User: The target is the hemin receptor from Dyadobacter, and the binder is a nanobody. Every structure and every verdict on binding discussed here is computed, a judgement of modelled interface quality that no experiment has tested.
Target sequence: MTDSKILIIKNSWFHIINNTENAGEYFYQVLFQLDPSLKPMFKTNTEEQSKKLVMMLSYVISKLNVLDQIMPQIEGLAQRHTKYGVSPDHYQIVGQALIQMLEYKLEKHWNEEIKAAWLEVYTILSGAMIQSTSEVYNV
Starting nanobody, numbered straight along the chain: EVQLVESGGGLVQAGGSLRLSCVASGIPVEERILAWYRQPPGNERDWVATIYQELIFYADSVKGRFTVSRDNAKNTLYLQMNSLEPEDTATYYCWDWLDDIWGQGTLVTVSS

Modelled complex:
């Protein structure tokens, strides 16, 4: 990932968390509209899950320049999701919900350059998470 | 290794205040997503608050009454609890979400 793409992602995310509310809640609304079967997989209420999402994204975005250093934590998270029945197909739906939330919250600031940067980082992260879970499934 | 140790619990009257501490070892508190949870007697754990850097979120049930802070030099997370009510009675835990590490908890009892 290039430094310019990292800056695009950081600037767009900090705009959302500083200038809007309920980004996490909107994400889950979209996610459950895309696939209602996902709703029972979340034990906690939507308020808690929404805040967890915002915190996780903020953490990952703050570490984009050292993404390799946080990969073990990302892989551990993916393995815990496997225990709850999360499958590789779910990451595609999550990516769609993420992009829709970003487009909604950024409004007039949303453009193809921002979309492309977010798709690149999501592809890297979801690819690593999917690869780590394939080893668990073979056991 | 990585450990979280809570302290500061006790018996307090309704309307009172307590400050809980969570001392971390093996991880810098300023670099982690840390949370406070509480488990009322006979119930599941409930989320209380989460902190990462300057970003802090509270559950609606404690917003305005509880404040999270940290002291990076002491590697300690704090929960200041004001205007306590009997329903705040619980064992309070701190949690490192990304590594899934829990403290052993500290009991808070709020009497009427």
């Amino acid at each position: 990932m290039t430094d310019s793409k990292i800056l695009i992602i950081k600037n767009s995310w900090f705009h959302i968390i500083n200038n809007t509310e309920n980004a996490g809640e909107y994400f889950y609304q979209v996610l459950f509209q895309l696939d209602p079967s996902l709703k029972p997989m979340f034990k906690t209420n939507t308020e808690e899950q929404s805040k967890k999402l915002v915190m996780m994204l903020s953490y990952v975005i703050s570490k984009l320049n050292v993404l390799d250093q946080i990969m073990p934590q990302i892989e551990g998270l993916a393995q815990r999701h496997t225990k709850y029945g999360v499958s590789p197909d779910h990451y595609q739906i999550v990516g769609q919900a993420l992009i829709q939330m970003l487009e909604y919250k950024l409004e007039k600031h949303w453009n193809e350059e921002i979309k492309a940067a977010w798709l690149e980082v999501y592809t890297i992260l979801s690819g690593a998470m999917i690869q780590s879970t394939s080893e668990v499934y073979n056991v | 290794e990585v450990q979280l140790v809570e302290s500061g619990g006790g018996l307090v009257q309704a309307g009172g205040s307590l400050r809980l501490s969570c001392v971390a070892s093996g991880i810098p508190v300023e670099e982690r997503i840390l949370a406070w949870y509480r488990q009322p007697p006979g119930n599941e754990r409930d989320w209380v608050a989460t902190i990462y850097q300057e970003l802090i979120f509270y559950a609606d049930s404690v917003k305005g009454r509880f404040t999270v802070s940290r002291d990076n030099a002491k590697n300690t997370l704090y929960l200041q609890m004001n205007s306590l009510e009997p329903e705040d009675t619980a064992t309070y835990y701190c949690w490192d979400w990304l590594d899934d590490i829990w403290g052993q908890g500290t009991l808070v009892t709020v009497s009427s």
Each change is judged against the best design so far, "the parent". The first is I56Y, in CDR2. What does swapping Ile56 for a larger aromatic do?

Expert: It is predicted to bind worse, so the starting design remains the parent. Neither the parent nor the variant is placed on the target with any confidence, so it is unclear what Ile56 touches or what Tyr56 would touch instead. The contacts give no reason for the loss.

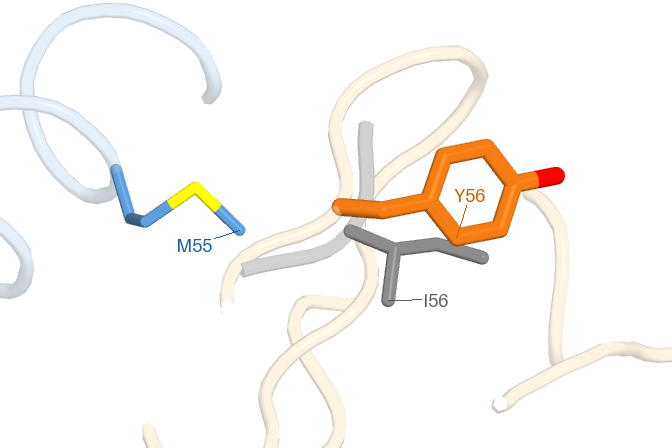
Close-up of I56Y, with the old side chain in gray, the new one in orange and the target's Met55 in blue. Only one of the repeated predictions is pictured each time, with dashes for its possible hydrogen bonds; the text counts only contacts that most of the models share.

User: Next is D99R in CDR3, which turns a negative side chain into a positive one. Does the target welcome that?

Expert: The change is expected to hurt, and Asp99 stays. It reverses the charge and adds a good deal of length, but the model settles on no reliable placement before or after. Whether the new charge meets the wrong partner can't be read from the contacts.

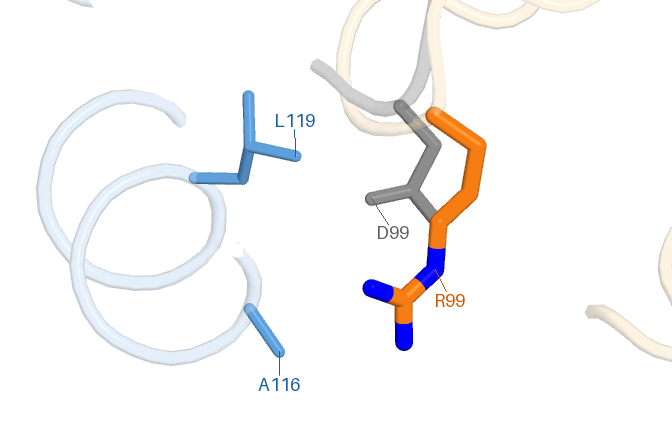
Close-up of D99R, with the old binder laid onto the new pose and the target's Ala116 and Leu119 drawn.

User: Y52P puts a proline in CDR2 in place of Tyr52. How does it fare?

Expert: This design is predicted to bind worse, and the parent is unchanged. Proline gives up the aromatic ring and the hydroxyl of tyrosine, and it also stiffens the backbone. Any of these could matter, but with both poses uncertain, the contacts can't say which.

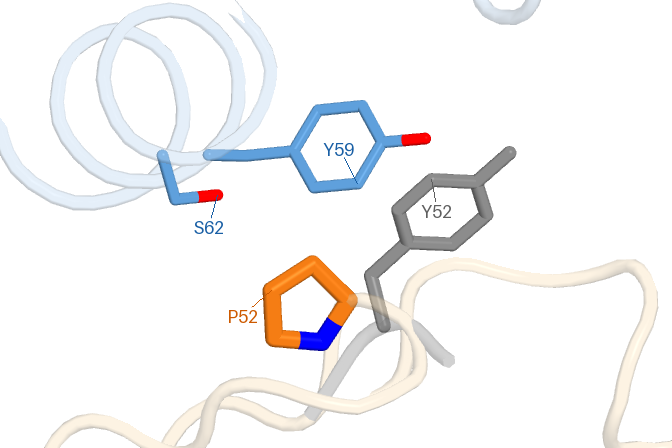
Close-up of Y52P, with the old binder laid onto the new pose and the target's Tyr59 and Ser62 drawn.

User: L98F is in CDR3 and exchanges one greasy side chain for a bulkier, aromatic one. Better or worse?

Expert: Worse, according to the prediction, so Leu98 is kept. Both side chains are hydrophobic, so the differences lie in size and shape. The interface is still not modelled reliably enough to show what either one rests against.

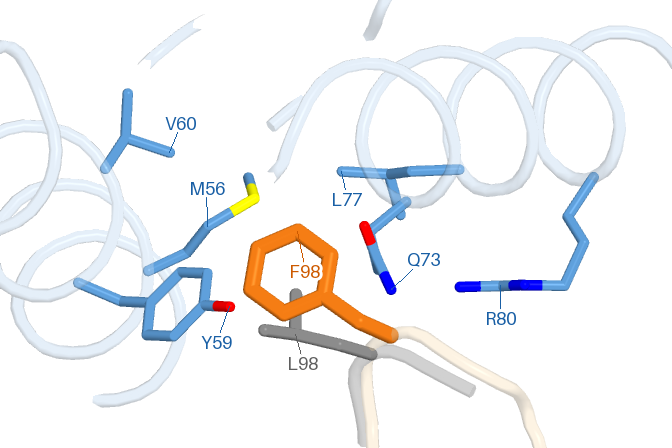
Close-up of L98F, with the target's Met56, Tyr59, Val60, Gln73, Leu77 and Arg80 drawn.

User: L55I is a subtle change in CDR2: the same atoms, branched differently. Does it register?

Expert: Yes, it is predicted to bind better, and L55I becomes the new parent. Leu55 had no dependable placement, whereas Ile55 is modelled against the target's Met55. The likely reason is that the isoleucine shape suits this hydrophobic contact better, though the parent's uncertain pose prevents a direct comparison.

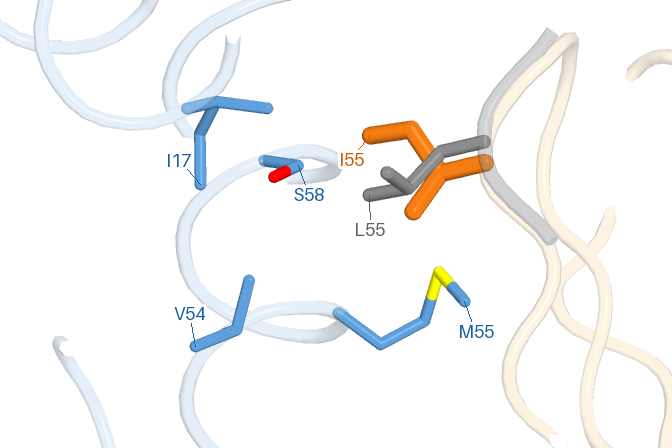
Close-up of L55I, with the target's Ile17, Val54, Met55 and Ser58 drawn.

User: With Ile55 in place, the next design is Y52R + A59L, both in CDR2. What happens when these two change together?

Expert: The pair is predicted to bind far worse, and the parent stands. In the parent, Tyr52 lies against the target's Met55, Ser58 and Tyr59 and hydrogen-bonds to Ser62, while Ala59 only just reaches Glu47. In the variant the confident placement is gone. Losing the tyrosine's many contacts is a plausible cause, but the two changes came together, so neither can be blamed alone.

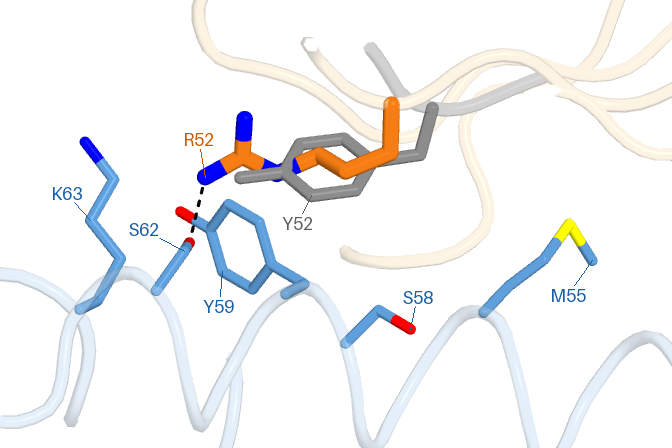
Close-up of Y52R from the Y52R + A59L design, with the target's Met55, Ser58, Tyr59, Ser62 and Lys63 drawn.

User: Y58R, also in CDR2, places a positive charge in the neighbourhood of the target's Glu47. Does that pay off?

Expert: It is predicted to make almost no difference, and the parent is kept. Tyr58 has only a marginal contact with Glu47, and so does Arg58. Opposite charges could attract here, but no salt bridge appears in the model, which fits the flat result.

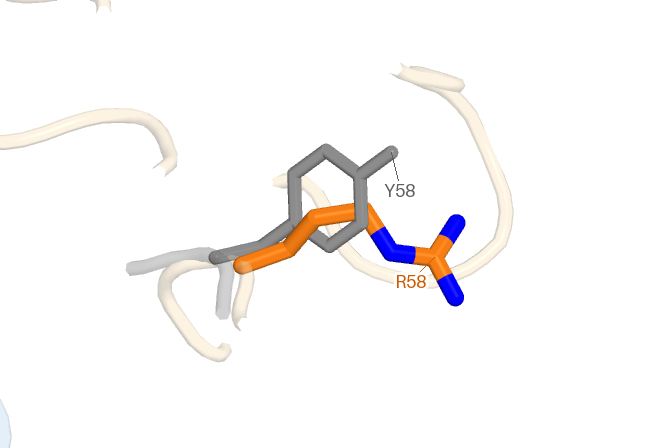
Close-up of Y58R, where no target residue is close enough to be drawn.

User: I55L + F57K returns position 55 to leucine and puts a lysine at 57. What does the prediction say?

Expert: This design is expected to bind far worse, so the parent keeps both residues. There, Ile55 packs against the target's Met55, and Phe57 covers Lys51, Val54 and Met55. Neither replacement has a trustworthy pose. Lysine brings a positive charge to a spot beside the target's Lys51, which probably doesn't help, but the contributions of the two changes can't be separated.

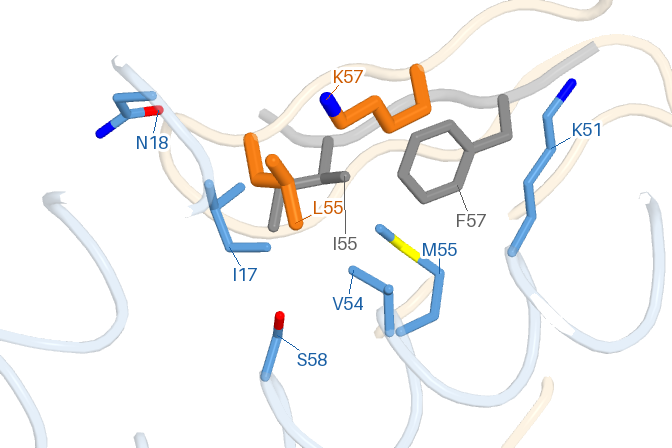
Close-up of I55L + F57K, with the target's Ile17, Asn18, Lys51, Val54, Met55 and Ser58 drawn.

User: Y52D + F57I removes two aromatic rings from CDR2 at once. Can the interface absorb that?

Expert: Apparently not: it is predicted to bind far worse, and the parent carries on. Tyr52's contacts with Met55, Ser58, Tyr59 and Ser62 are no longer modelled with confidence, nor are Phe57's with Lys51, Val54 and Met55. The loss of aromatic surface may be the problem, though this pair doesn't show which ring matters more.

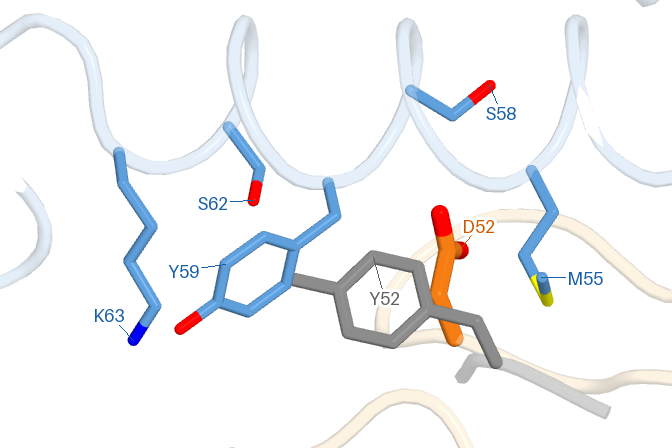
Close-up of Y52D from the Y52D + F57I design, with the target's Met55, Ser58, Tyr59, Ser62 and Lys63 drawn.

User: R32M + W97Q joins a CDR1 change to a CDR3 change. Trp97 looks busy in the parent, so what follows from replacing it?

Expert: The design is predicted to bind far better and becomes the new parent, even though contacts are lost. Trp97 had packed on the target's Lys52, Met55 and Met56, with its backbone hydrogen-bonded to Arg80. Gln97 packs on Lys52 alone, but its side chain hydrogen-bonds to that residue's backbone. Arg32 had only grazed Gln73, and Met32 makes no steady contact. Elsewhere, the binder's Glu31 gains a salt bridge with Lys63. These new polar links may account for the gain, but the credit can't be divided between the two changes.

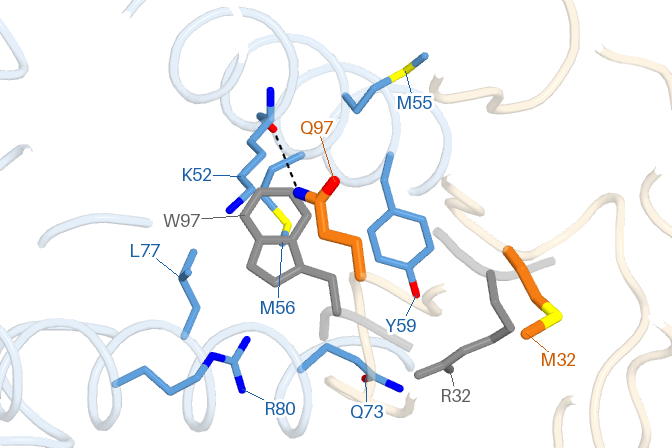
Close-up of R32M + W97Q, with the target's Lys52, Met55, Met56, Tyr59, Gln73, Leu77 and Arg80 drawn.

User: Now Q97M tests that new glutamine against a hydrophobic side chain of similar length. Which does the target prefer?

Expert: Glutamine: the methionine is predicted to bind worse, so Gln97 stays. Met97 still packs on the target's Lys52 and adds Met56, but it can't make the side-chain hydrogen bond to the backbone of Lys52. Losing that bond probably outweighs the extra greasy contact.

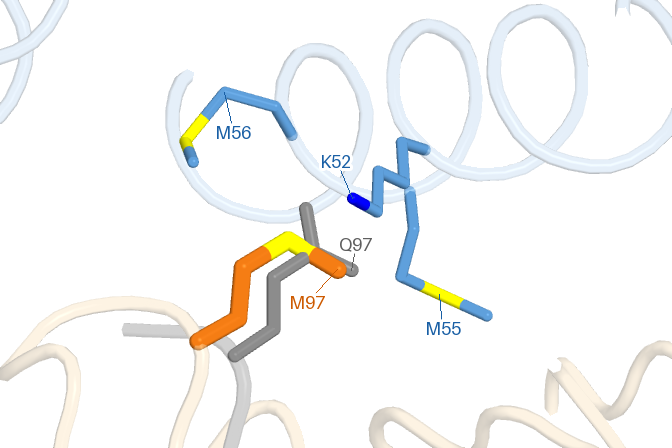
Close-up of Q97M, with the target's Lys52, Met55 and Met56 drawn.

User: L98H puts a polar ring where Leu98 packs on the target's Met56 and Tyr59. Does it help or hurt?

Expert: It is expected to hurt badly, and the parent is unchanged. Oddly, the contacts look respectable. His98 packs on Tyr59 and Gln73, its backbone hydrogen-bonds to Arg80, and the binder's Ile33 picks up the Met56 contact. The list therefore doesn't explain the drop; histidine's greater polarity beside a largely hydrophobic patch is one possible reason.

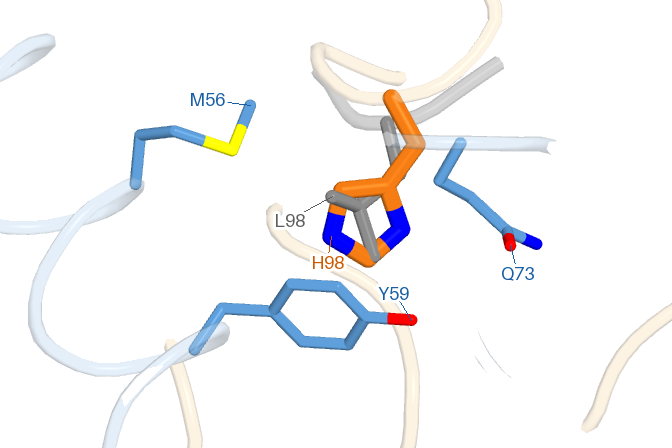
Close-up of L98H, with the target's Met56, Tyr59 and Gln73 drawn.

User: T50Q + L98Y enlarges one residue in CDR2 and one in CDR3. Is there room for both?

Expert: The prediction is far worse binding, and the parent holds. It has Thr50 against the target's Met55 and Leu98 against Met56 and Tyr59; in the variant, neither position is placed reliably. Both new side chains are bulkier and may fit poorly, but the design doesn't reveal which one does the damage.

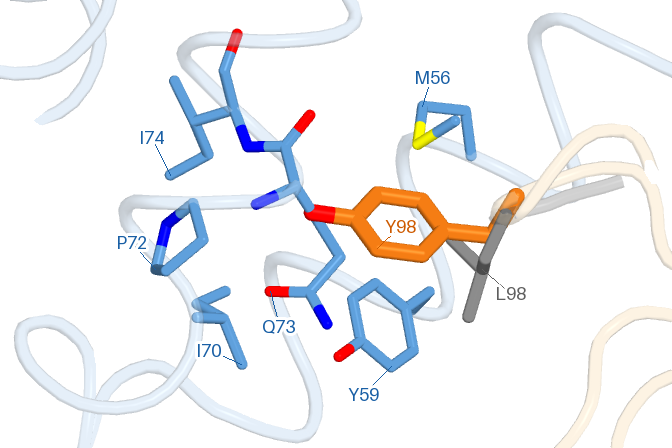
Close-up of L98Y from the T50Q + L98Y design, with the variant laid onto the earlier design's pose and the target's Met56, Tyr59, Ile70, Pro72, Gln73 and Ile74 drawn.

User: I55V trims a single carbon from Ile55. Could so small a change matter?

Expert: By prediction it matters a great deal: the design is expected to bind far worse, and Ile55 is retained. In the current parent, Ile55 packs on the target's Phe14, Ile17 and Met55. Valine is just as hydrophobic in character but shorter, so it probably fills this site less well. Its own pose isn't confident.

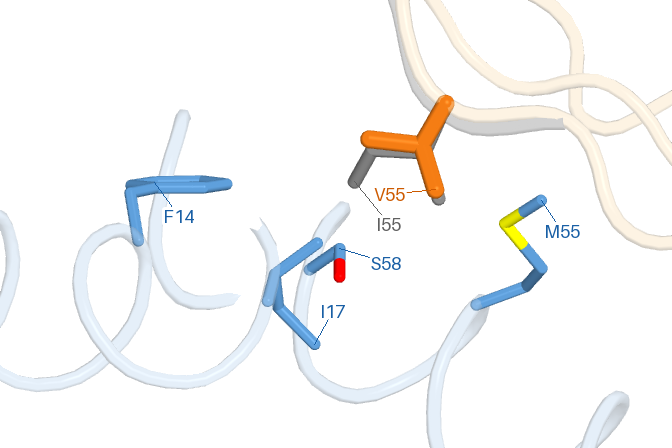
Close-up of I55V, with the variant laid onto the earlier design's pose and the target's Phe14, Ile17, Met55 and Ser58 drawn.

User: L98I goes back to CDR3 and gives position 98 a branched side chain that is still hydrophobic. What is the outcome?

Expert: It is predicted to bind better, and L98I becomes the new parent. Ile98 packs on the target's Tyr59 and Gln73, its backbone hydrogen-bonds to Arg80, and the binder's Ile33 takes over at Met56. Histidine showed the same set of contacts yet fared far worse, so the contacts alone can't be the reason. Isoleucine's nonpolar character probably suits the site better.

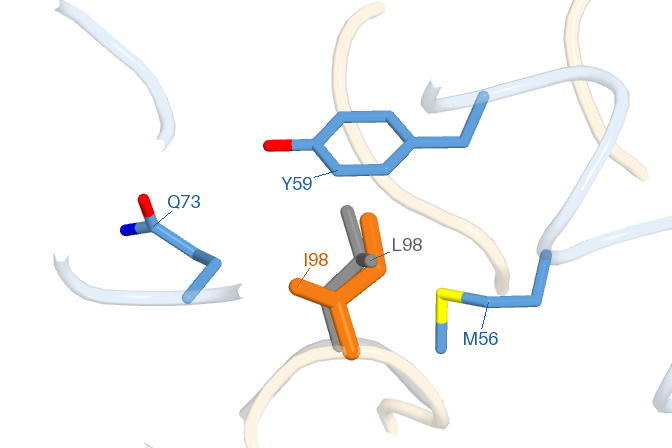
Close-up of L98I, with the target's Met56, Tyr59 and Gln73 drawn.

User: Where does that leave the best design, and what does this target want from a binder?

Expert: The best design is this last one, which carries R32M, L55I, W97Q and L98I and is predicted to bind far better than the start.
Final sequence: EVQLVESGGGLVQAGGSLRLSCVASGIPVEEMILAWYRQPPGNERDWVATIYQEIIFYADSVKGRFTVSRDNAKNTLYLQMNSLEPEDTATYYCWDQIDDIWGQGTLVTVSS

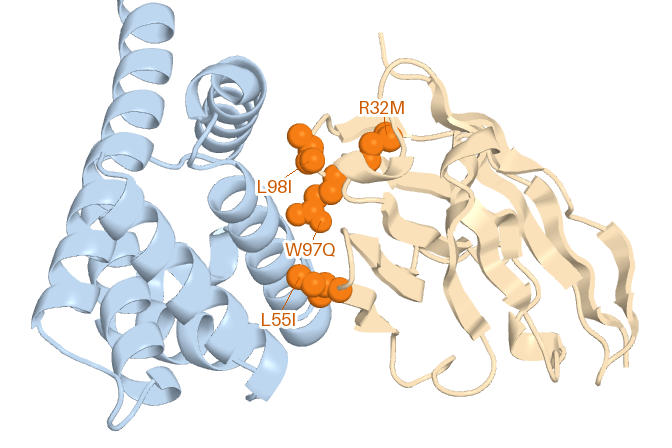
The whole final complex, with the target in pale blue, the binder in pale orange and the side chains that differ from the start as orange spheres.

The predictions favor a binder that covers a greasy helical patch, centred on the target's Met55, Met56 and Tyr59, and reaches the charged residues around it.

Position 55 wants isoleucine: leucine is predicted to be weaker and valine much weaker. Position 98 also favors isoleucine, with leucine next; phenylalanine and histidine are each expected to hurt, and tyrosine failed alongside T50Q. Position 97 favors glutamine over methionine, apparently for its hydrogen bond to Lys52. Its advantage over tryptophan is less certain, because R32M came with it.

In CDR2, keep Tyr52 and Phe57 as broad aromatic contacts. Proline at 52 is predicted to be worse by itself, while the other replacements at these two positions were tried only in pairs. Thr50 is also best kept, with the same caution. Ile56 and Asp99 are better left alone, for reasons the contacts don't show, while position 58 seems tolerant.

Charge should complement the target. The binder's Glu31 pairs with Lys63, and Asp100 sits against Arg80. Asp60 lies near Glu47, a like-charge pairing to avoid in principle, though no change there was tried. Ile33, Tyr37, Trp47 and Trp95 also contact the target, and they too are untested.